# Reading a nanobody interface against a CGNR zinc finger protein

The starting design is a 115-residue nanobody, modelled against a zinc finger CGNR domain-containing protein from Actinomycetes. Every structure and binding effect described here is computed, and none has been measured.

Target sequence: MVTTPDEDVLLALLNTTPMVAGERTDVLADPARALAWLDRQSGAPGRDEDFEFLRATRDCLQQLISEGTGLAALAPALVGVSYRAAVGDNGITWELTLPTTRGVAARAVVAWDALERRSPGRIRPCENTAECSLFLIDHSKGNSARWCSMAGCGNRMKVRRHYERQRAAKCAD

Starting nanobody: QVQLQESGGGLVQAGGSLRLSCAVSGITFAKAFMYWYRQAPGKQRELVAIIGRFGGKYYADSAKGRFTISRDNTKNTVYLQMDNLKPEDTAVYYCNALGGGKRYWGQGTQVTVSS

Numbering runs sequentially along each chain, without an antibody scheme. The nanobody's CDR2 meets the target's helices: R53 hydrogen bonds to the backbone of target L64 and I65, while F54 lies against target L64, L71 and W112. Nanobody F33, I50 and Y58 gather around target P120.

At a neighboring target loop, nanobody Y35 rests on N143, and framework residues Y37 and L47 meet G142. In CDR3, L98 leans on target R124, and R103 hydrogen bonds to the target's N143 backbone.

Each mutant is compared with the template, the best design so far. All substitutions are in the nanobody.

## K31->R and G101->T

Q: What happens with arginine at 31 in CDR1 and threonine at 101 in CDR3?

A: The predicted effect is positive. K31 only grazes target E67 and T69, whereas arginine settles against T69. Threonine supplies a side chain that glycine lacks, resting on target P125 and E127. Either closer fit could account for the gain. Both substitutions enter the template.

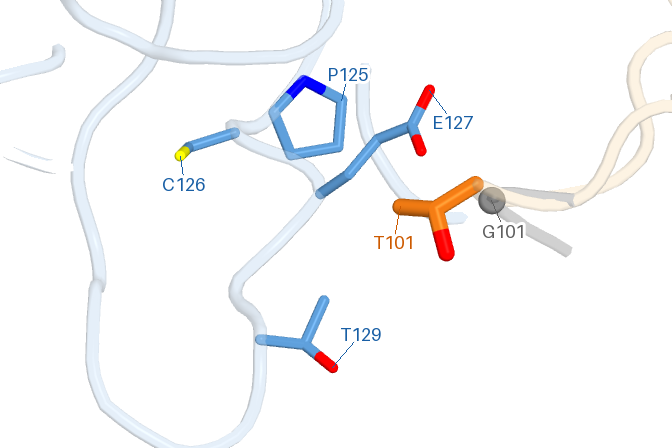
G101->T near target P125, E127 and T129, with the old side chain gray, the new one orange and target residues blue. Here and below, any dashes link polar atoms that lie close in one sampled model; a bond that most other predictions lack is treated as absent in the text.

## Y58->Q and R103->T

Q: How does the template take glutamine at 58 in CDR2 and threonine at 103 in CDR3?

A: This mutant is predicted to bind much more weakly. Q58 trades the ring's contact with target P120 for a hydrogen bond to R122. T103 escapes the like charge of target R124 but loses the N143 backbone bond.

Nanobody Y35 gains a hydrogen bond to target N143, yet L47, I50 and L98 all lose contacts, suggesting a broader loosening. Neither substitution is kept.

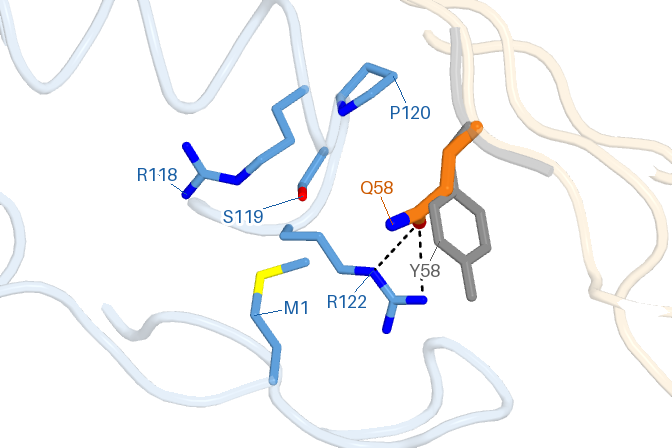
Y58->Q beside target R118, P120 and R122.

## G52->Y

Q: What does tyrosine do in place of this CDR2 glycine?

A: The predicted effect is strongly negative. G52 sits just within reach of target P120, and the tyrosine mutant cannot be placed reliably on the target. There may be no room for a ring, or the loop may need glycine's flexibility. G52 stays.

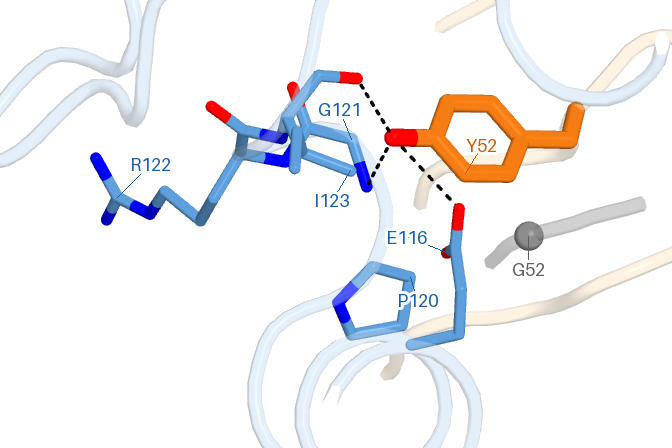
G52->Y with target E116, P120 and G121.

## I51->V and R103->K

Q: How do two conservative substitutions, in CDR2 and CDR3, fare together?

A: Predicted binding weakens. V51 loses isoleucine's faint contact with target P120. K103, like arginine, bonds to the target's N143 backbone and sits near positively charged R124, while nanobody Y35 gains a hydrogen bond to N143. These contacts do not explain the decline, and the template is unchanged.

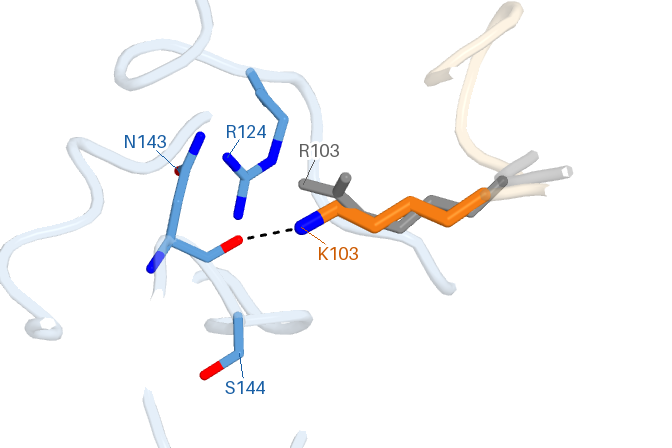
R103->K next to target R124, N143 and S144.

## I50->V

Q: What comes of shortening this CDR2 side chain by one carbon?

A: The mutant is predicted to bind more tightly. Isoleucine touches both target P120 and N143, while valine keeps only P120. The smaller hydrophobic group may still cover the proline while leaving polar N143 more room. V50 joins the template, in which Y35 now hydrogen bonds to target N143.

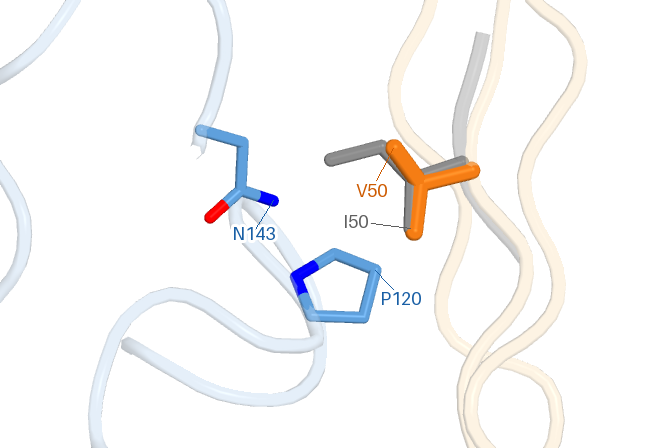
I50->V with target P120 and N143.

## I51->V

Q: What does valine at 51 do on its own?

A: The predicted effect is neutral. Both side chains only brush target P120, so I51 stays. This points to R103->K as the likelier cause of the earlier pair's decline, although the template has since changed at position 50.

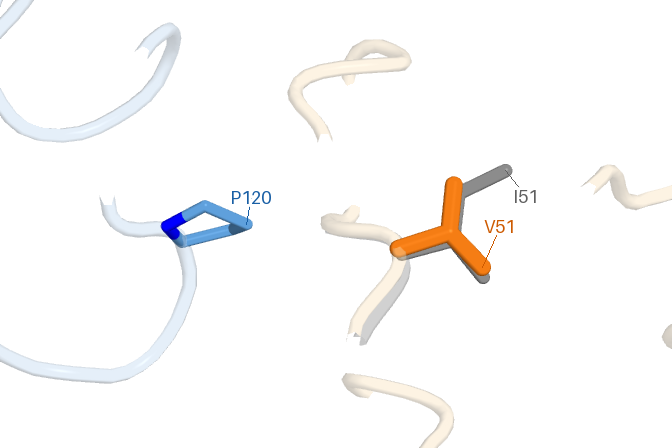
I51->V near target P120.

## Y35->S and R53->N

Q: What follows from smaller polar residues at 35 in CDR1 and 53 in CDR2?

A: Predicted binding falls sharply. Serine loses tyrosine's hydrogen bond and packing with target N143. Asparagine gives up arginine's bonds to the target's L64 and I65 backbone and only skims G68. The backbone bond between nanobody K57 and target R117 also disappears.

Both replacements seem too short for their partners, though their shares of the loss cannot be separated. The pair is dropped.

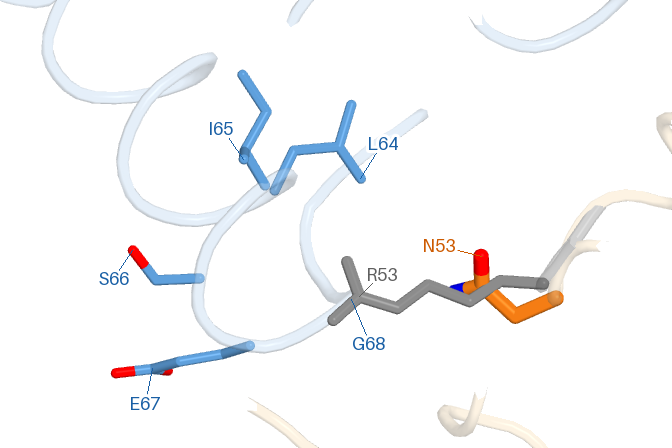
R53->N alongside target L64, I65 and G68.

## R31->Y

Q: How does an aromatic ring fare at position 31?

A: Here the predicted effect is negative. Tyrosine retains arginine's contact with target T69 and adds G68. Meanwhile, nanobody R53 gains a salt bridge to target E116 but loses its bond to the I65 backbone. That rearrangement may cost more than the ring adds. R31 remains.

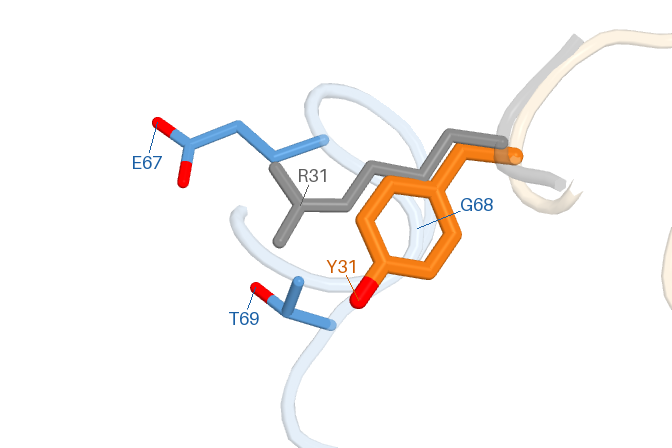
R31->Y beside target E67, G68 and T69.

## Y35->V

Q: What happens when valine alone replaces the tyrosine at 35?

A: The mutant is predicted to bind far more weakly. Y35 both lies against target N143 and hydrogen bonds to it; with valine, no trustworthy bound arrangement emerges. A short, nonpolar side chain probably cannot do that job. The template keeps Y35.

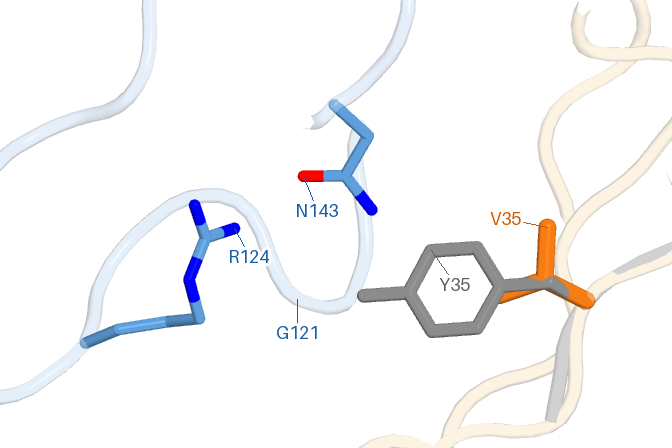
Y35->V with target G121, R124 and N143.

## F33->Y

Q: What does adding a hydroxyl to this CDR1 ring do?

A: Its predicted effect is positive. Tyrosine preserves phenylalanine's contacts with target E116, P120 and G121 and adds a hydrogen bond to E116, whose carboxylate is a natural partner for a hydroxyl. Nanobody F54 now reaches E116 too. Y33 is carried forward.

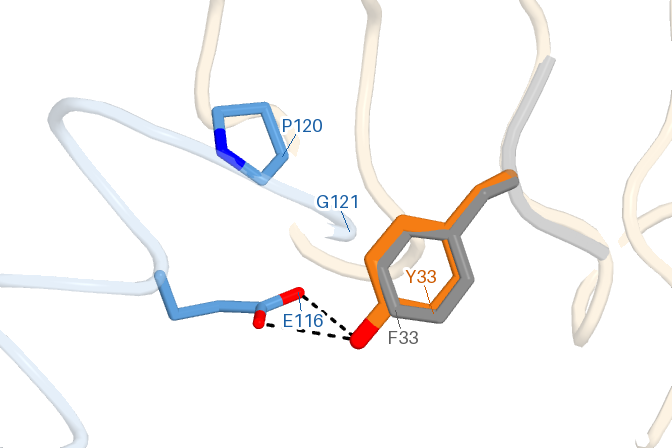
F33->Y against target E116, P120 and G121.

## Y33->N

Q: And what about asparagine at the same position?

A: Weaker binding is predicted. Asparagine loses the hydrogen bond to target E116 and the ring's broad contact, leaving only a light touch on G121. Nanobody F54 also loses E116. Polarity apparently helps here when a ring carries it far enough, so Y33 stays.

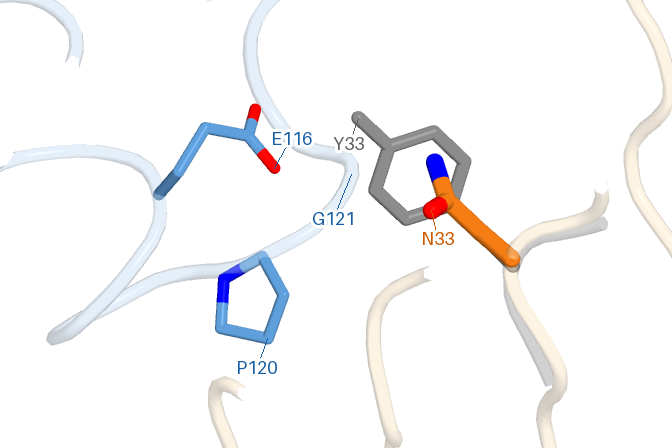
Y33->N near target E116, P120 and G121.

## G56->I and K57->W

Q: How does CDR2 respond to two bulky hydrophobic residues?

A: The predicted effect is large and negative. I56 rests on target R117, which glycine only grazes. W57, however, loses the backbone-to-backbone hydrogen bond that K57 makes with R117, and nanobody F54 loses target E116. Since tryptophan has the same backbone groups as lysine, the pair probably shifts the loop. Both are discarded.

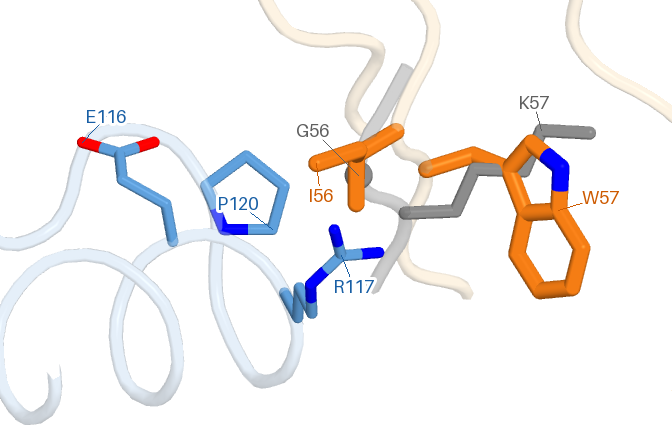
G56->I and K57->W with target E116, R117 and P120.

## R31->H and V50->I

Q: What results from histidine at 31 together with a return to isoleucine at 50?

A: This pair is predicted to bind more weakly. H31 exchanges contact with target T69 for a hydrogen bond to the E67 backbone. I50 again touches target N143, and nanobody Y58 sits closer against P120. The decline fits the earlier preference for V50, leaving histidine's own effect unknown. The template stands.

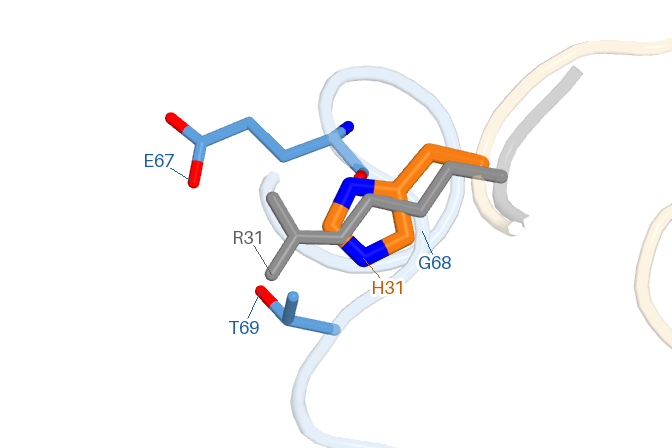
R31->H beside target E67, G68 and T69.

## R31->G and Y35->R

Q: What if CDR1 takes glycine at 31 and arginine at 35?

A: Predicted binding is about the same. G31 loses target T69. R35 reaches the target's N143 backbone, though it brings positive charge near R124, and nanobody F54 loses E116.

Nanobody R103 switches from the target's N143 backbone to that of A145 and forms a salt bridge with E127, while nearing positive R146. Gains and losses may cancel, and neither substitution is adopted.

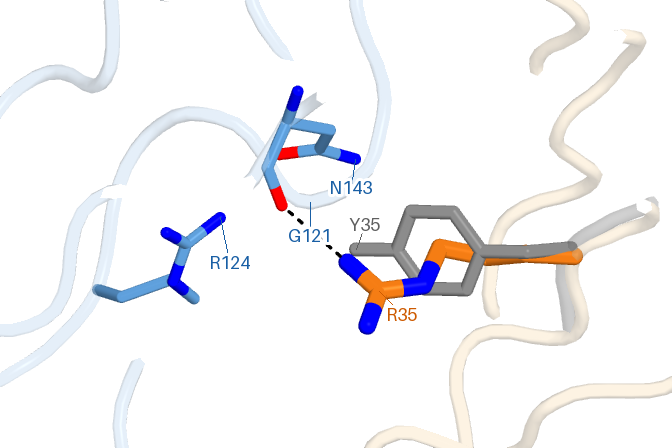
Y35->R with target G121, R124 and N143.

## Y58->F

Q: What does removing the hydroxyl at 58 change?

A: The predicted effect is negligible. In this template, either ring makes only glancing contact with target R118 and P120, so the hydroxyl seems to contribute little. Y58 is retained.

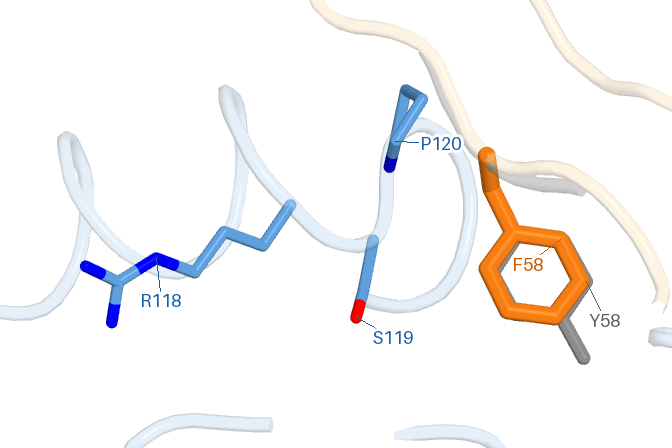
Y58->F near target R118, S119 and P120.

## T101->V

Q: How does valine compare with the similarly shaped threonine at 101?

A: The two are predicted to bind about equally. T101 now lies against target P125 and T129; valine keeps both and adds E127. Shape appears to matter more than the hydroxyl, and T101 stays.

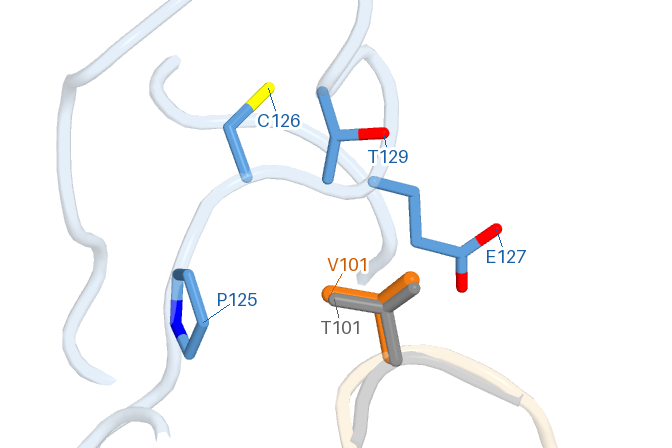
T101->V against target P125, E127 and T129.

## The resulting design

The best design overall carries K31->R, F33->Y, I50->V and G101->T. It is predicted to bind much more tightly than the start, with a confidently modelled interface.

Final nanobody: QVQLQESGGGLVQAGGSLRLSCAVSGITFARAYMYWYRQAPGKQRELVAVIGRFGGKYYADSAKGRFTISRDNTKNTVYLQMDNLKPEDTAVYYCNALGGTKRYWGQGTQVTVSS

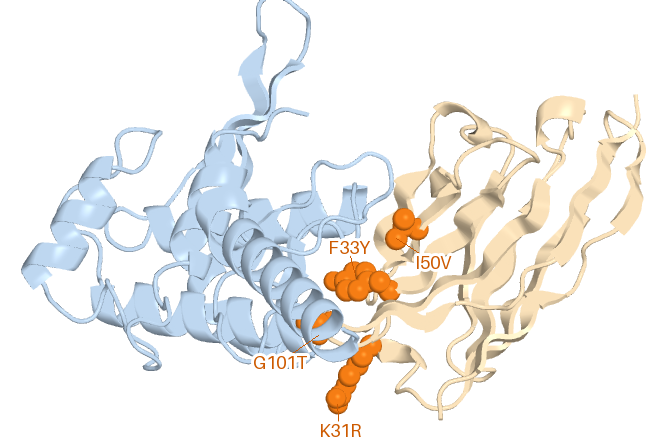
The whole final complex, with the target pale blue, the nanobody pale orange and side chains that differ from the start as orange spheres.

## What this target wants from a binder

Around target E116, P120 and G121, the predictions favor a ring at nanobody position 33, preferably tyrosine, with compact valine at 50 and glycine at 52. At 35 they favor a long side chain that can hydrogen bond to target N143. Tyrosine serves, and arginine holds level in a paired substitution.

The favored design also keeps R53 for the target's L64 and I65 backbone, F54 for its hydrophobic patch, and R103 for the N143 backbone despite nearby positive charge. R53 and R103 change only in pairs, while F54 and the supporting Y37, L47 and L98 go untested. At the edges, arginine suits position 31, and a small branched residue suits 101.

The predictions argue against short side chains at 33 or 35, tyrosine at 31 or 52, and combined bulk at 56 and 57, where the nanobody backbone meets target R117. They favor small refinements that preserve the existing hydrogen bonds, and an extra contact does not by itself mean tighter predicted binding.